The site on FAM136A posed a problem of mixed chemistry. Along its helices, greasy side chains lay among amides and charges, and a binder had to cover the former without stranding the latter away from water. The candidate was a 93-residue minibinder with two helices, the second supplying most of the contacts.

Target sequence: MDHFAAHEEQLASQRMRQKLEEVNVAAQTNLAPVQDYVNYTLQKAYFKCAYECFDRSKRQEEISSCVENCSIPLSNVQHTFDHEMAQFQERLNRSLMVCQDKYEAARLQKKNDAMNDLVSCADQSIQESIKTLPHLANKLKASFGISDNGS

Starting binder: MPFKFFKELFEEVRKYYKKIMKELRKILKEVLKLSPDPESKAAFFQPINKIMFEIIMEMLQELLEIFLEFVEEAMEERRKEREEEERRRRRRR

Co-folded model of the target and the binder:
């Protein structure tokens, strides 16, 4: 085995591990603030809703039912956030599975560049996913009725 | 280890985390029902929601680690093939 081939494979593995860390950092950087914002906004809306239930007080059972209904928007927004995050993960996983399939096909054809193509395919998939994170964050803000100009 | 195995492991891990997220969302709904005052709801909502976000990030990390293992196995398989081919070249003489 050639020293250069082993060294190149070790460098490719190290670069791929670094790229995986980049995805994690990018997801945290873009999405944690969105989640924190959603938490703050949802709590504020819940308290306002629950407070107004007491302004219409007739019976304790009616107040309790009103307050319970205030939690429905919390559940819906949490489901939307969870759904969008699952879609992001699904798209990335599918893109990486395509890379796996292409590599398997290239190996069956005994192509010399199969490994380099695998690493390049994965790197492109990861970079494309990182590029979508700011747009995903903005889409989530918009779906919750939050925009740059306060509309 | 066959490459098909890693693909199947991807799918199983993804399904497992989706189940966990569904159960946590169900727990959050139950907590919101059981706590009639807003401060009690807030005290449970934030920690549960933070745990849900952390699990999403952990799922992303886990699935990417599985893919990296696939890449590393492919590299090791390629290395073994080069060693076998060199041994055959030496033996032809």
């Amino acid at each position: 085995m050639d020293h250069f081939a082993a060294h190149e494979e070790q460098l490719a593995s190290q670069r791929m591990r670094q790229k995986l860390e980049e995805v994690n950092v990018a997801a945290q950087t873009n999405l944690a603030p969105v989640q924190d914002y959603v938490n703050y906004t949802l709590q504020k809306a819940y308290f306002k809703c629950a407070y107004e239930c007491f302004d219409r007080s007739k019976r304790q059972e009616e107040i309790s039912s009103c307050v319970e209904n205030c939690s429905i928007p919390l559940s819906n927004v949490q489901h939307t956030f969870d759904h969008e995050m699952a879609q992001f993960q699904e798209r990335l996983n599918r893109s990486l599975m395509v890379c796996q399939d292409k590599y398997e096909a290239a190996r069956l054809q005994k192509k010399n560049d199969a490994m380099n193509d695998l690493v390049s395919c994965a790197d492109q998939s990861i970079q494309e996913s990182i590029k979508t994170l700011p747009h995903l964050a903005n889409k989530l803000k918009a779906s919750f009725g939050i925009s740059d100009n306060g509309s | 280890m066959p490459f098909k195995f890693f693909k199947e492991l991807f799918e199983e891990v993804r399904k497992y985390y989706k189940k966990i997220m569904k159960e946590l969302r169900k727990i959050l709904k139950e907590v919101l029902k059981l706590s009639p005052d807003p401060e009690s709801k807030a005290a449970f909502f934030q920690p549960i929601n933070k745990i849900m976000f952390e699990i999403i990030m952990e799922m992303l990390q886990e699935l990417l680690e599985i893919f990296l293992e696939f890449v590393e196995e492919a590299m090791e398989e390629r290395r073994k093939e080069r060693e076998e081919e060199e041994r055959r070249r030496r033996r032809r003489r």

Every structure and binding effect described here was computed, not measured. Each mutant was compared with its parent, the best design up to that point. Mutated residues belong to the binder, and the partners they touched to the target.

## Mutant 1: Arg14Lys and Gln46Arg

Arg14, in the first helix, lay against the target's Glu90 in a salt bridge, while Gln46, in the second, grazed Gln43. In the prediction, the mutations seemed to leave affinity intact. Lysine kept the bridge, suggesting that either positive side chain would serve. Arg46 hydrogen-bonded to Gln43 without evident benefit, and the starting design remained the parent.

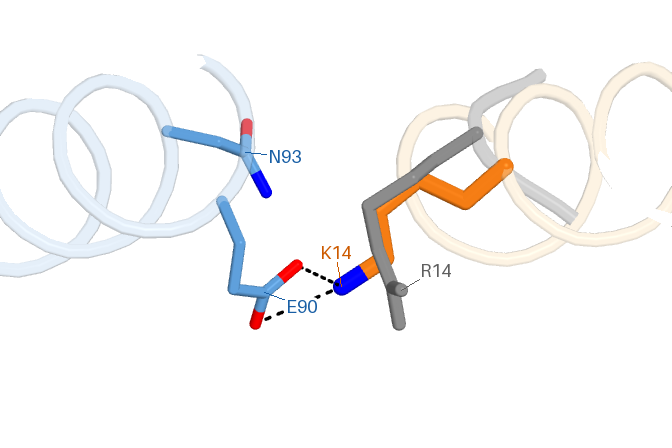
Arg14Lys near Glu90 and Asn93, with the old side chain gray, the new one orange and target residues blue. In every panel, a dashed line is a polar contact in that particular model; the text counts only contacts that most of the models share.

## Mutant 2: Ala42Leu and Phe45Leu

Early in the second helix, Ala42 touched the target's Phe47, and Phe45 rested on Leu74 and Gln78. The variant showed essentially unchanged predicted binding and was set aside. Leu42 also reached Gln43 and Tyr46, whereas Leu45 kept only Leu74, so gain and loss may have cancelled.

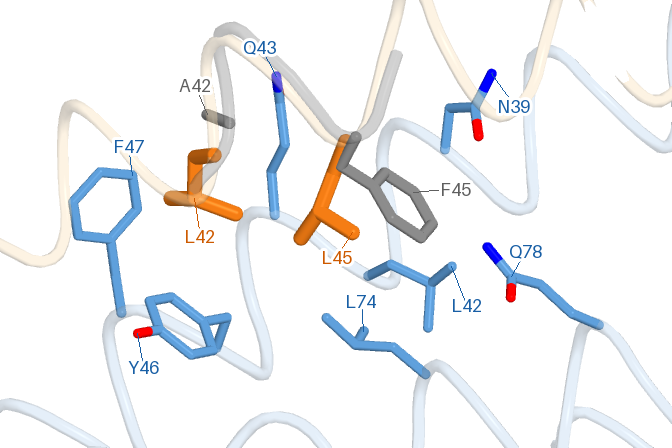
Ala42Leu and Phe45Leu beside target Gln43, Tyr46, Phe47, Leu74 and Gln78.

## Mutant 3: Phe70Tyr and Met75Ile

Farther along that helix, Phe70 met the target's Gln100, Tyr103 and Leu118, and Met75 covered Glu9, Ala12, Ser13 and Met115. With both mutations introduced, the computed verdict was no real change, and the parent stayed. Both replacements kept those partners, probably because their bulk was similar. Tyr70 added a hydrogen bond to Glu104.

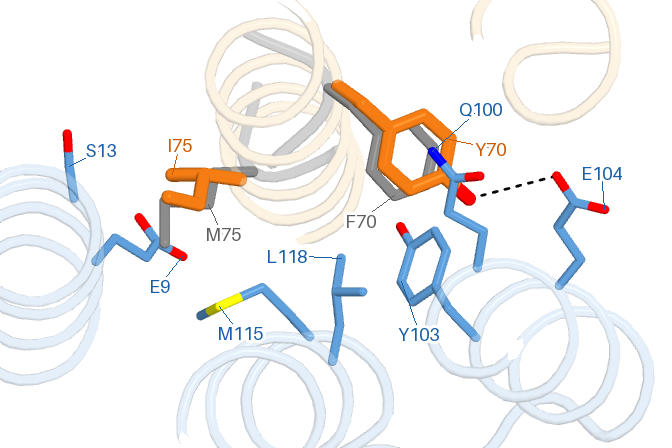
Phe70Tyr and Met75Ile among target Glu9, Ser13, Gln100, Tyr103, Glu104 and Met115.

## Mutant 4: Leu60Tyr and Leu63Ser

Midway along the second helix, Leu60 contacted the target's Val23 and Gln89, and Leu63 leaned on Asn93. The substitutions reduced predicted affinity and were dropped. Tyr60 additionally reached Phe88 and Leu92, but Ser63 only brushed Gln89 and Asn93. Crowding by the ring or lost packing at the small serine could have been responsible.

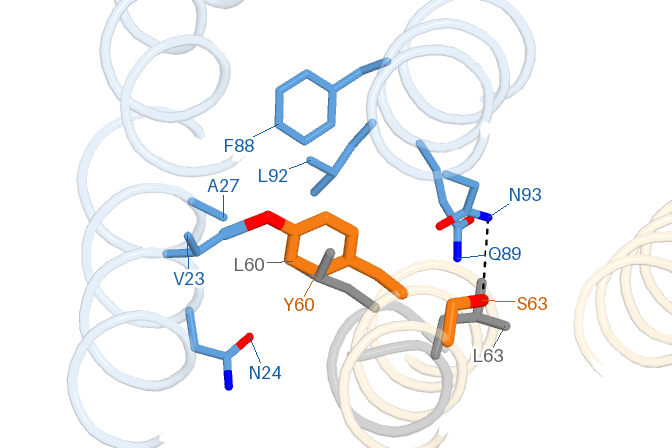
Leu60Tyr and Leu63Ser facing target Val23, Phe88, Gln89, Leu92 and Asn93.

## Mutant 5: Pro36Gln and Met75Pro

Pro36, in the binder's loop, had no lasting partner, while Met75 spanned the patch around the target's Ala12 and Met115. Under these mutations, modelled affinity went down sharply, and neither was kept. Gln36 remained out of contact, and Pro75 lost Ala12 and Ser13. Proline lacks the backbone NH that a helix relies on, making it the likelier cause, particularly as isoleucine had been tolerated there.

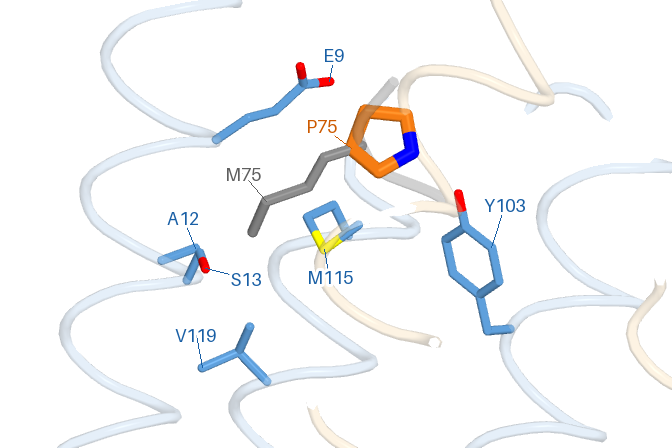
Met75Pro near target Glu9, Ala12, Ser13 and Met115.

## Mutant 6: Leu60Lys and Glu65Asp

Leu60 sat against the target's Val23 and Gln89, and Glu65 formed a salt bridge with Arg17. The pair seemed to diminish predicted affinity greatly and was discarded. Lys60 left Val23 for Ala27 and a hydrogen bond to Asn24, while the shorter Asp65 lost the bridge. Either that loss or a partly buried positive charge might explain the drop.

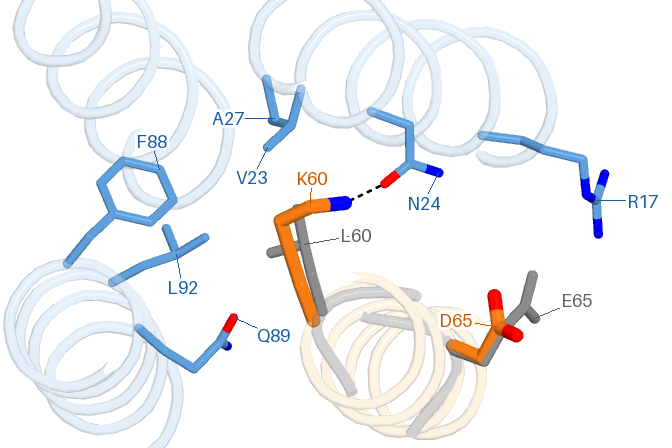
Leu60Lys and Glu65Asp with target Arg17, Val23, Asn24, Ala27 and Gln89.

## Mutant 7: Leu32Phe and Glu39Lys

Flanking the loop, Leu32 skimmed the target's Ser71 and Ser75, and Glu39 hardly reached Phe47. The variant showed about the same computed binding, leaving the parent in place. Phe32 settled on Ser71 and Lys39 stayed marginal, so both positions were probably too peripheral to matter much.

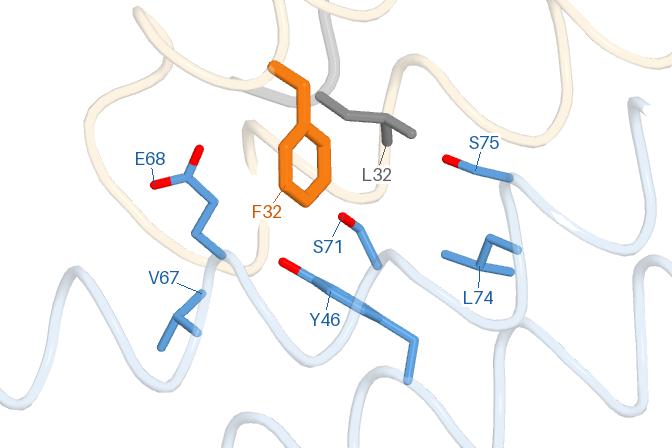
Leu32Phe near target Ser71, Leu74 and Ser75.

## Mutant 8: Glu39Lys and Gln46Ser

Glu39 and Gln46 made only glancing contact with the target's Phe47 and Gln43, respectively. With these replacements, the predicted verdict was again no appreciable change, and neither was retained. Lys39 and Ser46 remained just as loosely engaged, which suggested a rim that accepted varied polar side chains.

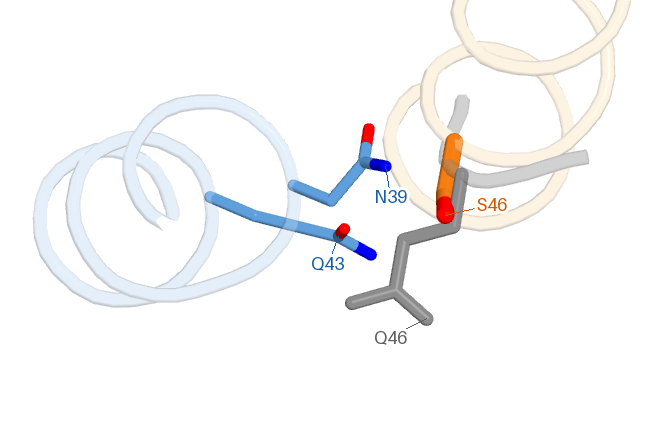
Gln46Ser beside target Asn39 and Gln43.

## Mutant 9: Met21Ile and Leu68Met

Met21, in the first helix, scarcely touched the target's Asp82, while Leu68 nestled against Met16, Arg17 and Leu20. The substitutions were roughly neutral for modelled affinity and were not adopted. Ile21 stayed at the margin. Met68 kept leucine's partners and added Ser13, consistent with one flexible nonpolar chain standing in for another.

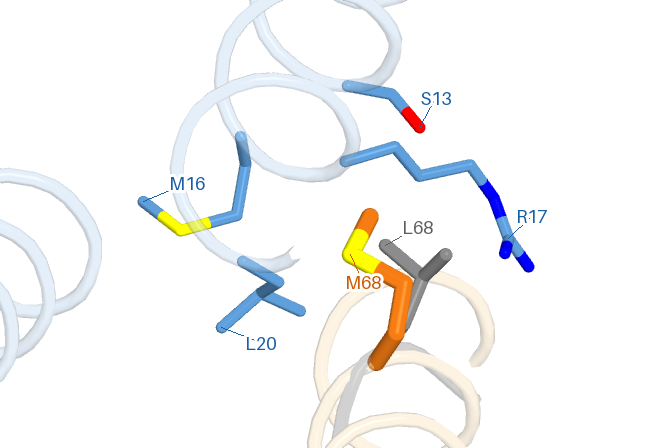
Leu68Met against target Ser13, Met16, Arg17 and Leu20.

## Mutant 10: Phe53Ile and Phe67Asn

Both rings were well engaged, Phe53 with the target's Leu31, Ala32, Gln35 and Phe81, and Phe67 with Leu96, Gln100 and Ala122. Under the two mutations, predicted affinity went down, so the parent stood. Ile53 gave up Leu31 and Ala32 while reaching Val38, and Asn67 lost Ala122 but hydrogen-bonded to Gln100. Poorer coverage of nonpolar surface was a plausible cause at either position.

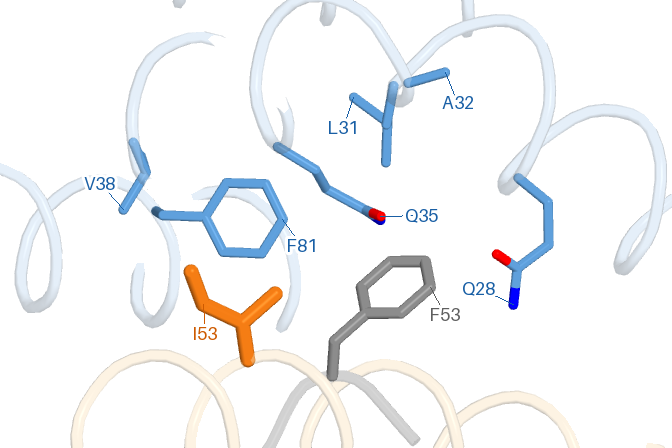
Phe53Ile among target Leu31, Ala32, Gln35, Val38 and Phe81.

## Mutant 11: Phe6Met and Phe53Tyr

Phe6, in the first helix, just brushed the target's Gln100, and Phe53 occupied the patch around Leu31 and Phe81. The mutations seemed to leave computed affinity intact and were not carried forward. Met6 remained peripheral. Tyr53 lost Ala32 but held Leu31, Gln35 and Phe81, suggesting that the ring could carry a hydroxyl at little cost.

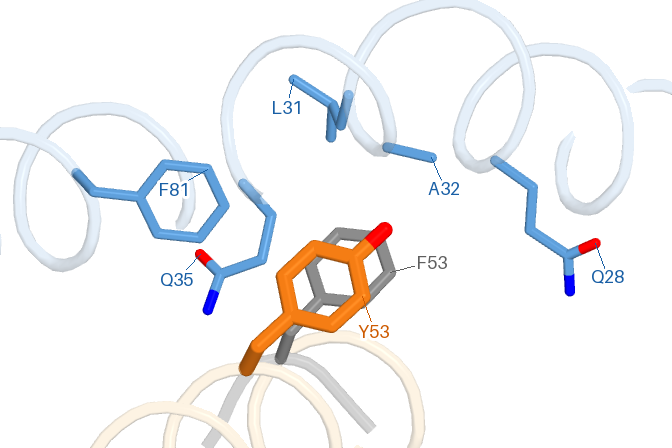
Phe53Tyr beside target Leu31, Ala32, Gln35 and Phe81.

## Mutant 12: Phe5Tyr and Ile56Gly

Phe5 had no persistent target contact, and Ile56, in the second helix, rested on the target's Met85. The variant showed better predicted binding and became the parent. Tyr5 still touched nothing steadily, while the backbone of Gly56 hydrogen-bonded to Gln89. Elsewhere, binder Phe3 reached Arg107 and binder Arg25 reached Asp82. Glycine usually destabilizes helices, but removing a side chain may have let the proteins settle differently. Neither mutation was tested alone.

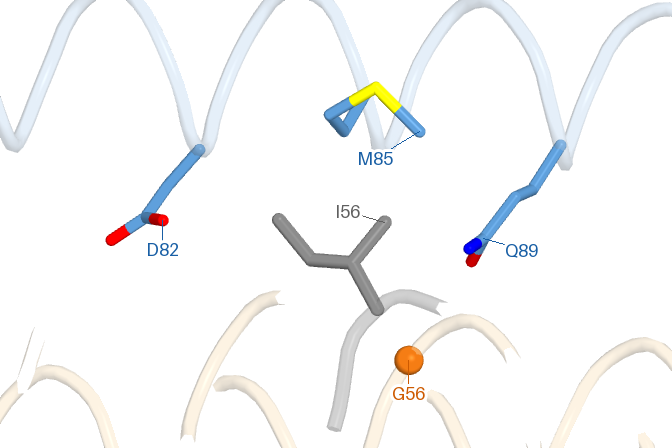
Ile56Gly near target Asp82, Met85 and Gln89.

## Mutant 13: Phe45Tyr and Leu60Glu

In the new parent, Phe45 touched the target's Leu74 and Leu60 touched Gln89. With both mutations introduced, the computed verdict was improvement, and this mutant took over as parent. Tyr45 spread across Leu74, Ser75 and Gln78. Glu60 kept Gln89 and hydrogen-bonded to Asn93, and binder Arg25 formed a salt bridge with Asp82. Both replacements plausibly suited their partly polar surroundings, though their contributions could not be separated.

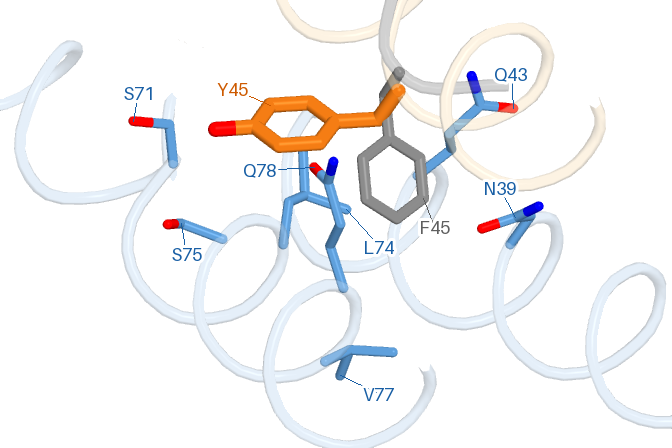
Phe45Tyr beside target Leu74, Ser75 and Gln78.

## Mutant 14: Glu60Leu and Leu64Thr

Glu60 engaged the target's Gln89 and Asn93, and Leu64, a turn away, lay on Leu20. The substitutions reduced predicted affinity and were rejected. Leu60 contacted Asn24, Phe88 and Gln89 but lost the Asn93 hydrogen bond, while Thr64 kept Leu20 and bonded to Asn24. The result fitted a preference for glutamate at 60 in this parent, although threonine, smaller and less suited to a helix, could equally explain it.

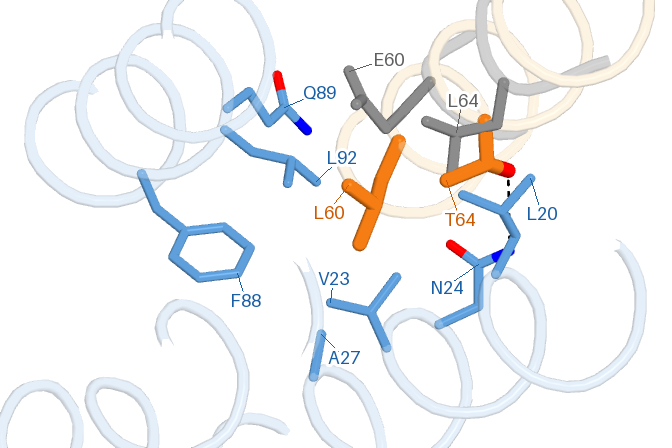
Glu60Leu and Leu64Thr among target Leu20, Asn24, Phe88 and Gln89.

## Mutant 15: Leu68Gln and Phe70Tyr

Leu68 lay on the target's Met16 and Arg17, and Phe70 on Gln100, Tyr103 and Leu118. Under these mutations, modelled affinity held about steady, and the parent was kept. Gln68 retained leucine's partners, reached Leu20 and hydrogen-bonded to Ser13. Tyr70 bonded to the Gln100 backbone but lost Tyr103. The new bonds may merely have replaced bonds to water.

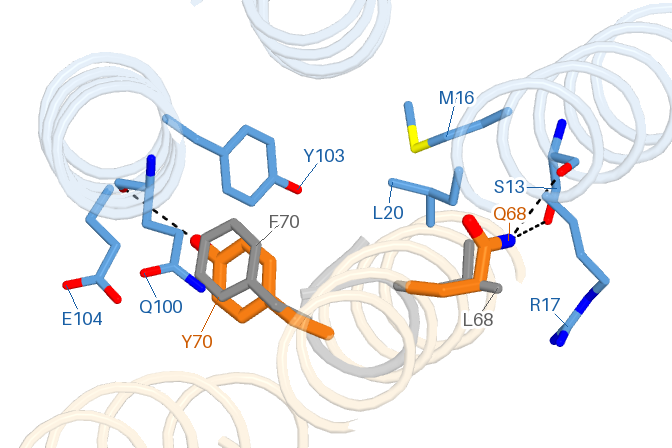
Leu68Gln and Phe70Tyr with target Ser13, Met16, Arg17, Gln100 and Tyr103.

## The design and its site

Mutant 13 was the best overall, carrying Phe5Tyr, Ile56Gly, Phe45Tyr and Leu60Glu. It was predicted to bind far better than the starting design, with a confidently modelled interface.

Final binder: MPFKYFKELFEEVRKYYKKIMKELRKILKEVLKLSPDPESKAAFYQPINKIMFEIGMEMEQELLEIFLEFVEEAMEERRKEREEEERRRRRRR

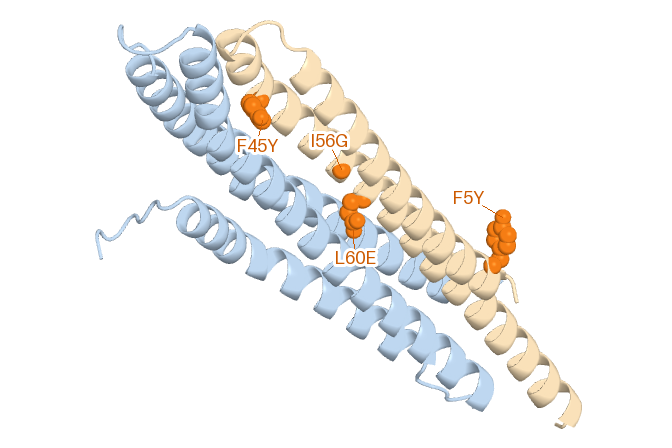
The final complex, with the target pale blue, the binder pale orange and side chains changed from the start as orange spheres.

The predictions favored a long, unbroken helix with large nonpolar side chains on the greasy patches: rings at binder positions 53, 67 and 70, facing the target's Phe81, Leu96 and Leu118, leucine at 64 on Leu20, and methionine or isoleucine at 75 on Met115. Between those patches, they favored binder Tyr45 beside the target's Ser75 and Gln78, Gly56 at Gln89 and Glu60 at Asn93. Flanking salt bridges joined binder Lys7, Arg14 and Glu72 to the target's Asp101, Glu90 and Arg17. Binder positions 39, 46 and 68 appeared permissive.

The predictions argued against proline at 75, replacing the rings at 53 and 67 with smaller groups, and the pairings Leu60Tyr with Leu63Ser, Leu60Lys with Glu65Asp, and Glu60Leu with Leu64Thr. Because every mutation came with a partner, these preferences were inferences from pairs.